User: The target is a DUF4406 domain-containing protein from Atopobium.

Target sequence: MQLTNKRVYLSGPVTSAESLAQAHKAFELAEQRIATHDPKFIYNPMRNVSPYATHEQAMLICLNELTYHVGVSENHGPVVSESWRRPAFDVLVSLPGWCHSEGATIERIVAEACGIKCVNLSDIEFKKEL

Starting antibody Fv, numbered sequentially along each chain: VH: QVQLQESGPGLVKPSETLSLTCTVSGFSVDNYDLHWVRQAPGKGLEWLGVIDLLGFTYYNTPFTSRLTISVDTSKNQFSLKLSSVTAADTAVYYCARDDDEALAHWGQGTLVTVSS VL: EIVLTQSPDFQSVTPKEKVTITCRASQSVSWFLHWYQQKPDQSPKLLIKHTSQSMSGIPSRFSGSGSGTDFTLTINSLEAEDAATYYCQQVHYLPETFGQGTKLEIK

This is the structural model for those sequences.
Amino acid sequence: MQLTNKRVYLSGPVTSAESLAQAHKAFELAEQRIATHDPKFIYNPMRNVSPYATHEQAMLICLNELTYHVGVSENHGPVVSESWRRPAFDVLVSLPGWCHSEGATIERIVAEACGIKCVNLSDIEFKKEL
Amino acid sequence: QVQLQESGPGLVKPSETLSLTCTVSGFSVDNYDLHWVRQAPGKGLEWLGVIDLLGFTYYNTPFTSRLTISVDTSKNQFSLKLSSVTAADTAVYYCARDDDEALAHWGQGTLVTVSS
Amino acid sequence: EIVLTQSPDFQSVTPKEKVTITCRASQSVSWFLHWYQQKPDQSPKLLIKHTSQSMSGIPSRFSGSGSGTDFTLTINSLEAEDAATYYCQQVHYLPETFGQGTKLEIK
């Protein structure tokens, strides 16, 4: 799977991780590996959600971002319906252990329902030769 | 073609450390979650632990103090060390690669006998 | 820790009959349950992942179903080569766990 110029959503364990510090590091390492593909951008929940947010607040924030529609600017004037029909993200990348996380599992189900491609981090090739 | 092969001593004395290496081909060890599973003779499968592609390890509860799983990317290998073994650790040991949370590729297994 | 209890432990079966093996989890594992086949002196072979997704090359007579706590592996027309031990595995909670196994023999 190539992520060049893709809009990427990172999804993985936070509350089910052994510690919050471990969760931060896991997302950071995944972000760094994905960055080698030169994606358009990466949404990393650990950078965009307050560490003081409750689980429910974090889920609301993340699902709002995940389900956002591209070109939502209300004052463009012309055709909004075309911008409205496209998800904000091209791909959701699941970190290891996502199946142990209710939140990450919910995000993946929602992404699939919205037509966002879902892949595991292991499905992405990061090295050219072996 | 994806292949995994366990290697190591077939006989280990009680109280010593069991050390096994899984040599892989057809993929890079740092691109997949890698598991160890064992099976005592005539018994079922027992999950030992995993090292994920980011390098974090998770061990089955009875083994948290005795088990170490590690990766050597330069040799394209990953390994298991189980300290302070007893006869209860006699088993066939399998290495396996995780595909989409399922163990789709297994080594052929190596029998390790713990005997004085 | 999630305990997976398989039924039956052992079954002797006539070829071409339908075989049903059940796996019950001590709490919900959603759909994160896999089935493996293991023949004597061989490594386990993944048959079905995520409850019902058959692996490439697995005969169509094998199917999986269920959700939550109750899962079933079905072999619709048993063949002699299906004599093996079958394991379920859950991966929703750490530690990952296997069922105790179901041994099928051919009459």

Reply: Every structure here, and every gain, loss or tie in binding, is a computational estimate rather than a measurement.

User: The first mutant combines H:Y32S and H:D33Y (H: marks the heavy chain, L: the light, and target residues have no prefix). H:Tyr32 rests against Ser122, and H:Asp33 grazes Pro96. Is predicted binding stronger or weaker?

Reply: Much weaker, so the starting design remains the incumbent. No reliable bound structure emerges, and the effects of the two changes cannot be separated.

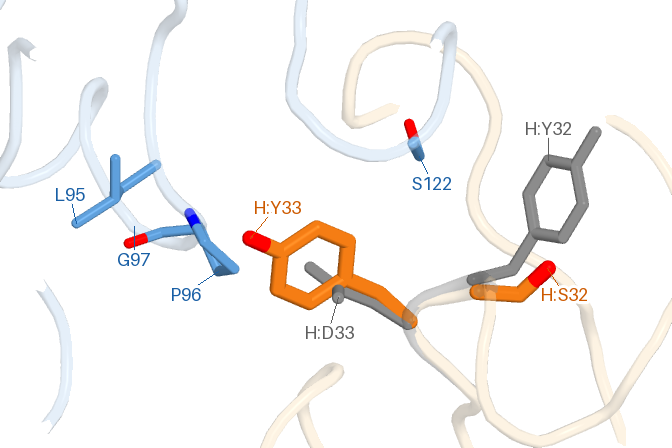
H:Y32S and H:D33Y are overlaid on the incumbent's pose near Pro96 and Ser122, with old side chains gray, new ones orange and target residues blue. Throughout, dashed lines are the polar contacts of just the one model drawn; the text follows the consensus of the predictions, so the two can differ.

User: H:Asp30 makes a backbone hydrogen bond to Arg33 and a salt bridge with Lys127. How does H:D30E compare with the incumbent in predicted affinity?

Reply: It outperforms the incumbent and replaces it. The longer glutamate keeps the backbone bond, but the salt bridge goes, as does the packing of H:Leu53 against Ser122. These contacts do not explain the gain.

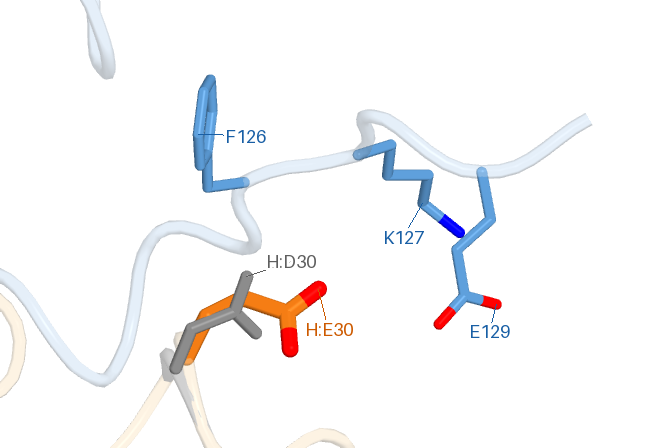
H:D30E is shown with Phe126, Lys127 and Glu129.

User: L:Ser30 has no consistent contact with the target. Say whether L:S30L raises predicted binding.

Reply: It does, and the change carries forward. L:Leu30 brushes Thr105, and H:Phe56 picks up a contact with Leu29 also seen in the starting design. Leucine may extend the nonpolar surface that neighboring L:Trp31 presents to a target helix, though its own contact is light.

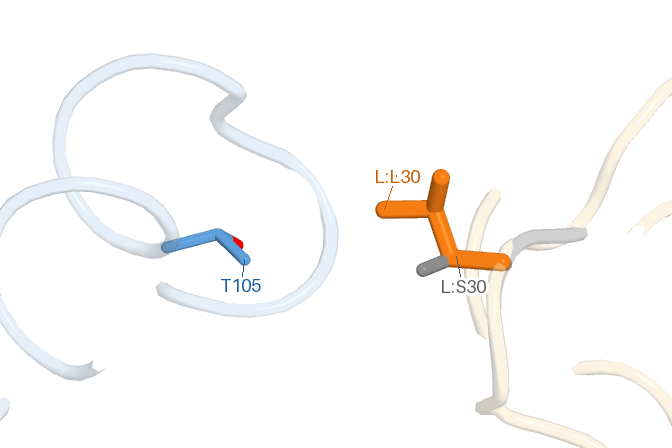
L:S30L is shown beside Thr105.

User: H:Asp52, in CDR-H2, lies against Pro96. Does H:D52P leave modelled binding unchanged?

Reply: No, it drops sharply, and the mutant cannot be placed on the target with confidence. Proline restricts the backbone and lacks an amide hydrogen, so it may distort the loop that carries H:Leu53, H:Leu54 and H:Phe56.

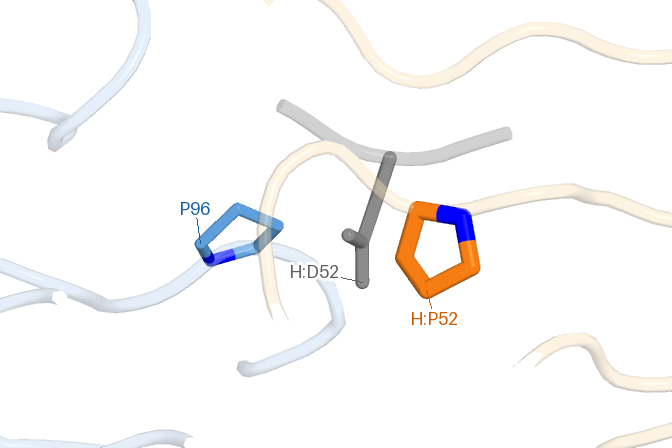
H:D52P is shown beside Pro96.

User: Take H:D33Y with H:L53Y. H:Asp33 grazes Pro96, while H:Leu53 bonds through its backbone to Arg33 and nestles among Arg33, Pro96, Leu121 and Ser122. Is computed binding stronger or weaker?

Reply: Far weaker, with no dependable pose. The rings may crowd the surface around Pro96. Both mutants containing H:D33Y fare badly, which casts suspicion on it, but neither isolates it.

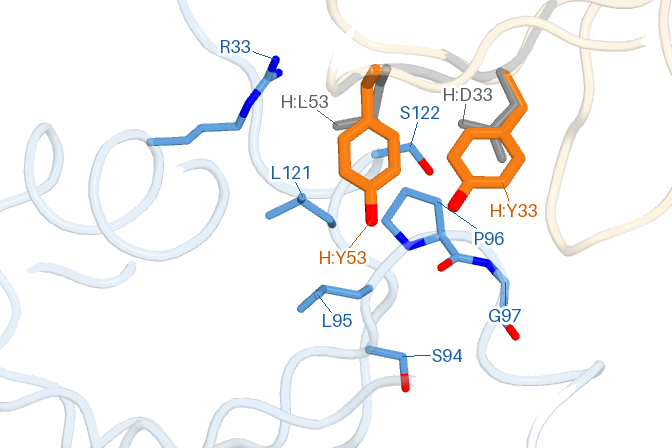
H:D33Y and H:L53Y are overlaid on the incumbent's pose near Arg33, Pro96, Leu121 and Ser122.

User: H:Leu54 sits in a hydrophobic patch formed by Ala26, Leu29, Pro96 and Leu121. How does the expected affinity of H:L54M compare?

Reply: It falls short of the incumbent. Methionine keeps those partners and also reaches Ala30, but H:Phe56 loses its packing against Leu29. Branched leucine probably fits the patch better than a longer, more flexible chain that may disturb its neighbor.

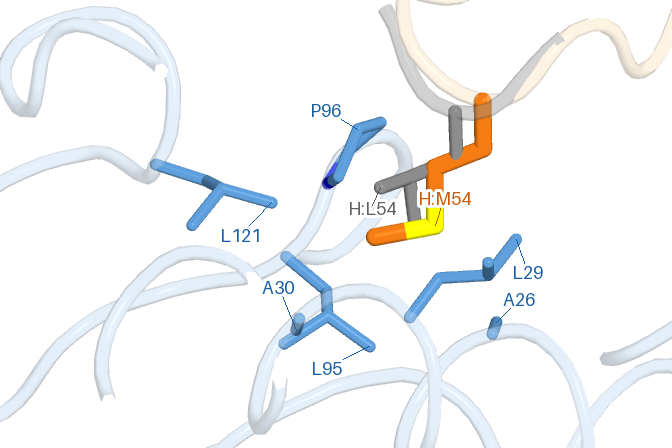
H:L54M is shown among Ala26, Leu29, Ala30, Pro96 and Leu121.

User: Neither H:Asp98 nor H:Asp99, in CDR-H3, touches the target consistently. Say whether H:D98E with H:D99E raises predicted binding.

Reply: It does, and this mutant becomes the incumbent. The glutamates make no lasting contact either, while H:Asp100 loses its hydrogen bond to Asn120 and sits near the like-charged Asp123. The contacts do not account for the improvement. An effect on loop shape is possible, and the credit belongs to the pair.

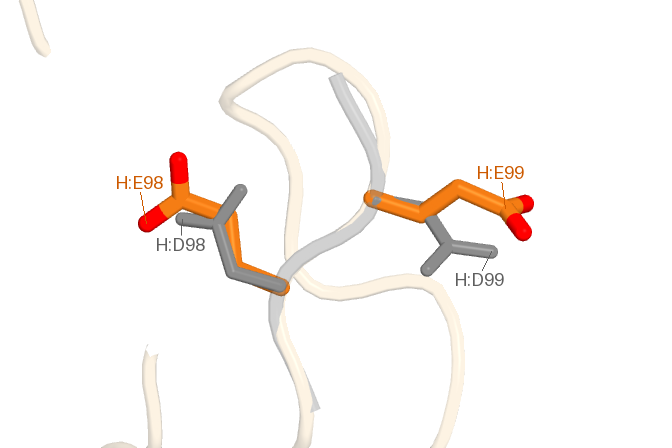
H:D98E and H:D99E are shown with no target residue near enough to draw.

User: L:Leu94, in CDR-L3, leans on His100. Does L:L94Y leave computed binding unchanged?

Reply: Yes, essentially, so the incumbent stays. Tyrosine keeps the packing and adds a hydrogen bond to His100, while H:Glu30 loses a contact it has with Lys128 in the incumbent. The new bond may do little more than replace bonds to water.

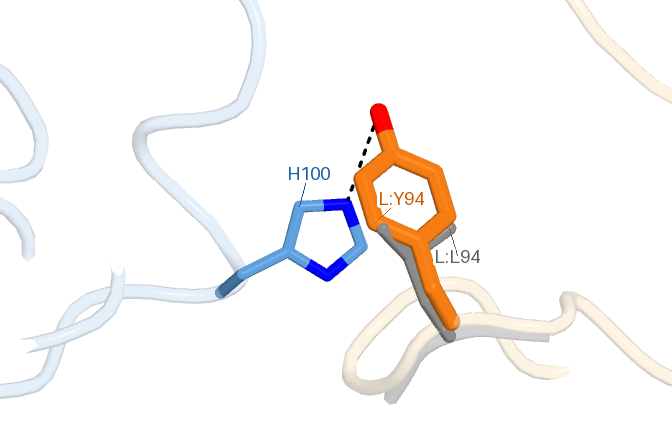
L:L94Y is shown beside His100.

User: Consider H:L54D with L:Y93R. H:Leu54 occupies its hydrophobic patch, and L:Tyr93 skims His100. Is predicted binding stronger or weaker?

Reply: Much weaker. H:Asp54 retains only Leu29, and L:Arg93 lightly touches His100 and Glu102. H:Asn31 gains packing against Glu125, but H:Leu53 loses its backbone bond to Arg33 and H:Glu30 its Lys128 contact. A charge in a nonpolar patch is the likely cost, although the light-chain change may contribute.

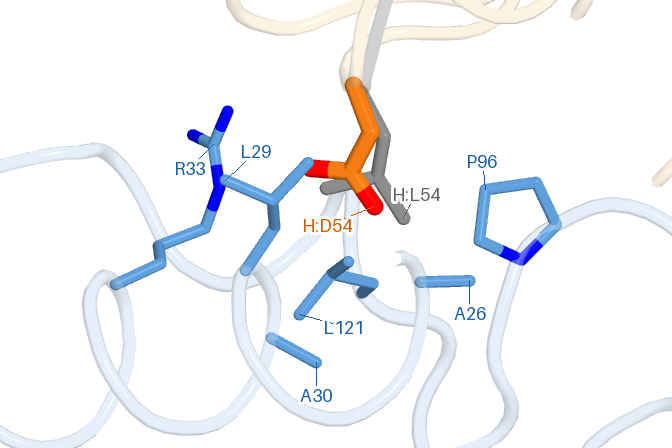
H:L54D is shown among Ala26, Leu29, Arg33, Pro96 and Leu121.

User: H:Tyr32 rests on Ser122, and L:Leu94 on His100. How does H:Y32R with L:L94Y compare in modelled affinity?

Reply: It closely matches the incumbent and is not kept. Both new residues preserve the packing, with H:Arg32 hydrogen-bonding to the Ser122 backbone and L:Tyr94 to His100. H:Glu30 again loses Lys128. Since L:L94Y alone is neutral, arginine's long side chain seems an adequate substitute for the ring.

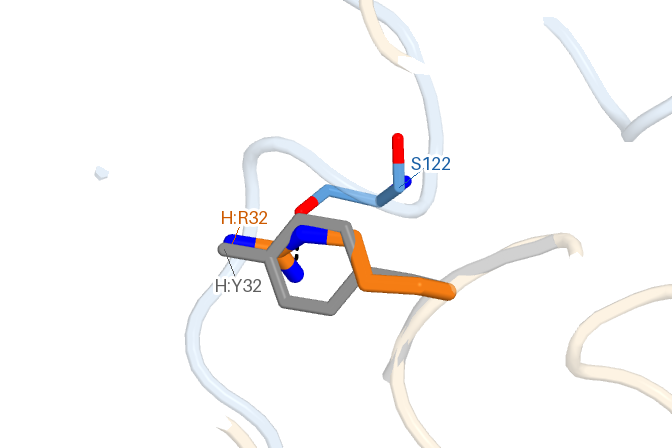
H:Y32R is shown beside Ser122.

User: H:Asn31 hydrogen-bonds to Arg33, and H:Phe56 lies along a helix, over Gln22, Lys25, Ala26 and Leu29. Say whether H:N31S with H:F56Q raises expected binding.

Reply: It doesn't; it lowers it. H:Ser31 only grazes Arg33, Ser122 and Phe126. H:Gln56 packs against Gln22 and bonds to its side chain and backbone but gives up the rest of the helix, and H:Glu30 loses Lys128. The new polar bonds apparently cannot make up for the combined losses.

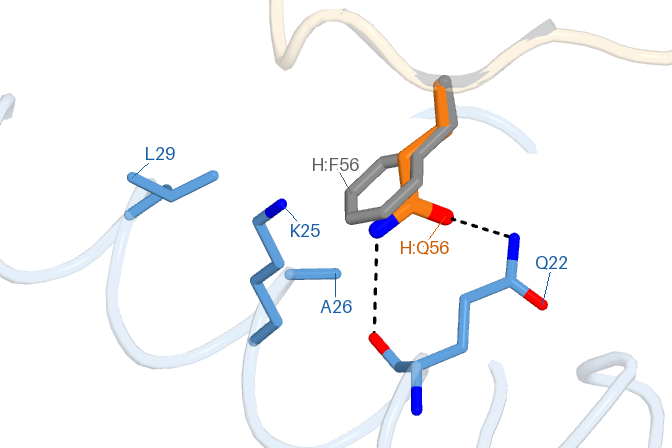
H:F56Q is shown with Gln22, Lys25, Ala26 and Leu29.

User: Does H:F56R, replacing that same helix-covering ring, leave predicted binding unchanged?

Reply: No, it falls steeply, and no trustworthy pose remains. Arginine probably suits the nonpolar Ala26 and Leu29 poorly, and Lys25 may repel it.

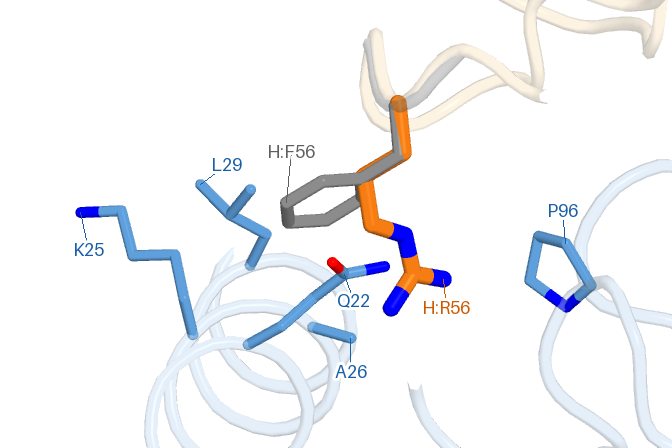
H:F56R is overlaid on the incumbent's pose near Gln22, Lys25, Ala26 and Leu29.

User: H:Asp100 sits close to Asp123, another negative charge. With H:D100N, is computed binding stronger or weaker?

Reply: Neither; it is about equal, and the incumbent stands. Asparagine removes the charge and lightly touches Asn120 and Asp123, while H:Glu30 loses Lys128. Any repulsion from Asp123 seems to cost little.

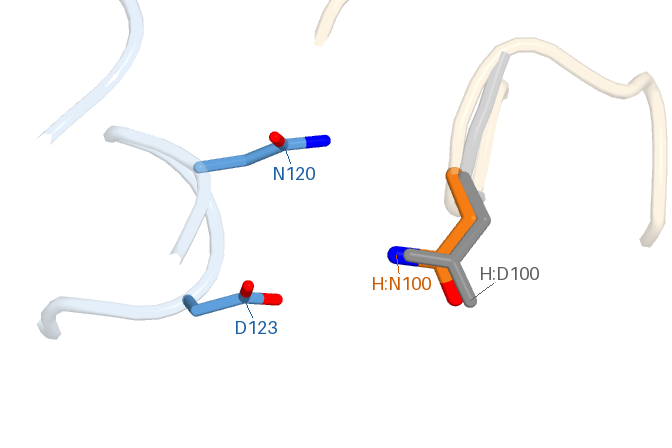
H:D100N is shown with Asn120 and Asp123.

User: H:Tyr58 packs against Glu18 and hydrogen-bonds to Gln22, while L:Leu94 meets His100. How does H:Y58F with L:L94A compare in predicted affinity?

Reply: It falls far short, with no credible bound structure. Phenylalanine lacks tyrosine's hydrogen-bonding hydroxyl, and alanine offers His100 little surface. Either loss, or both, could be responsible.

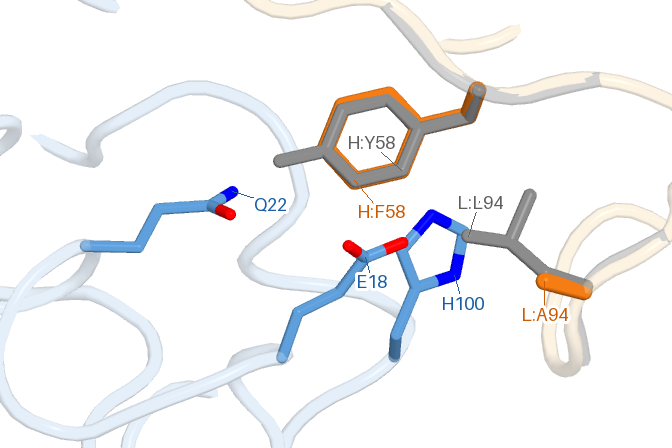
H:Y58F and L:L94A are overlaid on the incumbent's pose near Glu18, Gln22 and His100.

User: L:L94S changes only that leucine against His100. Say whether it raises modelled binding.

Reply: It doesn't; it lowers it greatly, and the pose becomes uncertain. Leucine and tyrosine both serve here, so the position appears to need bulk against His100. That also fits the result for the mutant containing L:L94A.

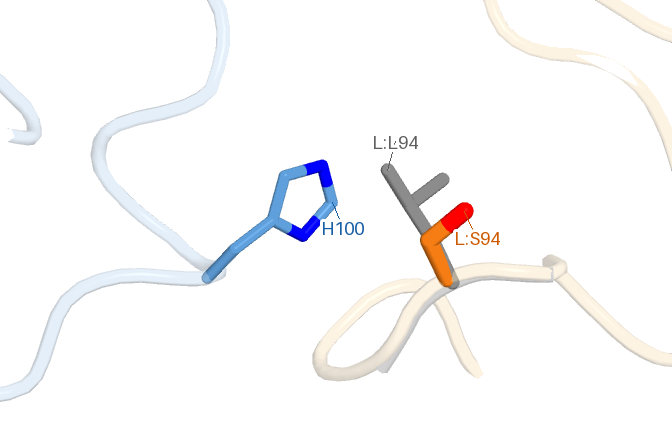
L:L94S is overlaid on the incumbent's pose beside His100.

User: Does H:D100S, replacing the aspartate near Asp123, leave expected binding unchanged?

Reply: Yes, near enough, so it is not adopted. Serine just brushes Asn120, and H:Glu30 loses Lys128. With aspartate, asparagine and serine all comparable, this side chain probably contributes little.

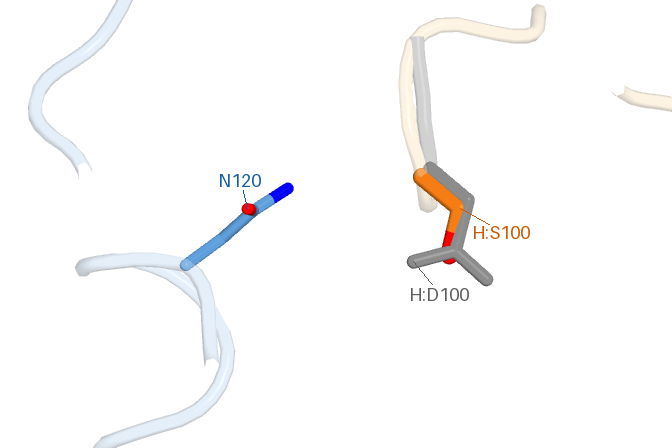
H:D100S is shown beside Asn120.

User: H:Ser28, in CDR-H1, has no stable target contact. With H:S28E, is predicted binding stronger or weaker?

Reply: Neither, and the incumbent holds. H:Glu28 makes glancing contact with Lys128 as H:Glu30 loses its packing there, so one peripheral contact may simply replace another.

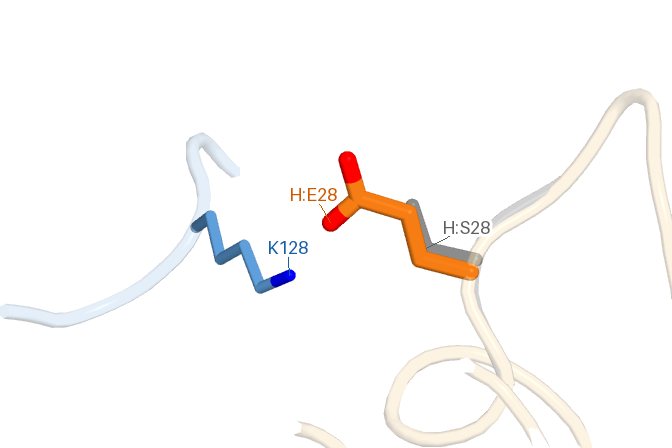
H:S28E is shown beside Lys128.

User: Which design is best overall?

Reply: The one carrying H:D30E, H:D98E, H:D99E and L:S30L. It is predicted to bind far better than the starting design, and its interface is modelled with confidence.

Its sequence is: VH: QVQLQESGPGLVKPSETLSLTCTVSGFSVENYDLHWVRQAPGKGLEWLGVIDLLGFTYYNTPFTSRLTISVDTSKNQFSLKLSSVTAADTAVYYCAREEDEALAHWGQGTLVTVSS VL: EIVLTQSPDFQSVTPKEKVTITCRASQSVLWFLHWYQQKPDQSPKLLIKHTSQSMSGIPSRFSGSGSGTDFTLTINSLEAEDAATYYCQQVHYLPETFGQGTKLEIK

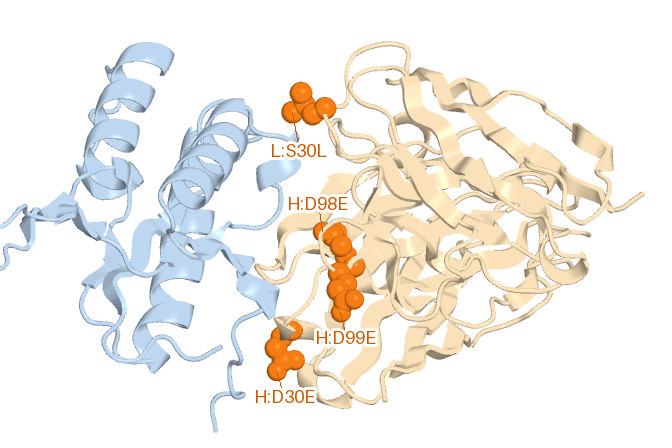
The whole complex is shown with the target pale blue, the binder pale orange and the side chains that differ from the start as orange spheres.

User: What does this target want from a binder?

Reply: The predictions favor a hydrophobic CDR-H2, with H:Leu53 and H:Leu54 around Pro96 and Leu121, and H:Phe56 along the helix from Gln22 to Leu29. They also favor a bulky residue, such as L:Leu94 or L:Tyr94, against His100.

H:Asn31 and H:Tyr58 supply hydrogen bonds to Arg33 and Gln22 that seem worth keeping, though neither is changed alone. H:Glu101, L:Trp31, L:Phe32, L:Val91 and L:His92 engage the helical surface from Trp98 to Ile109, but no mutant probes them.

Away from the core, the predictions prefer H:Glu30, L:Leu30 and the pair H:Glu98 and H:Glu99, for reasons the contacts leave largely open, while H:Ser28 and H:Asp100 tolerate the changes tried. They argue against proline in place of H:Asp52, methionine for H:Leu54, arginine for H:Phe56 and a small residue for L:Leu94. Paired changes also caution against tyrosine for H:Asp33 or H:Leu53, and against polar replacements for H:Leu54 or H:Phe56. Overall, they favor preserving well-fitted nonpolar packing over adding hydrogen bonds.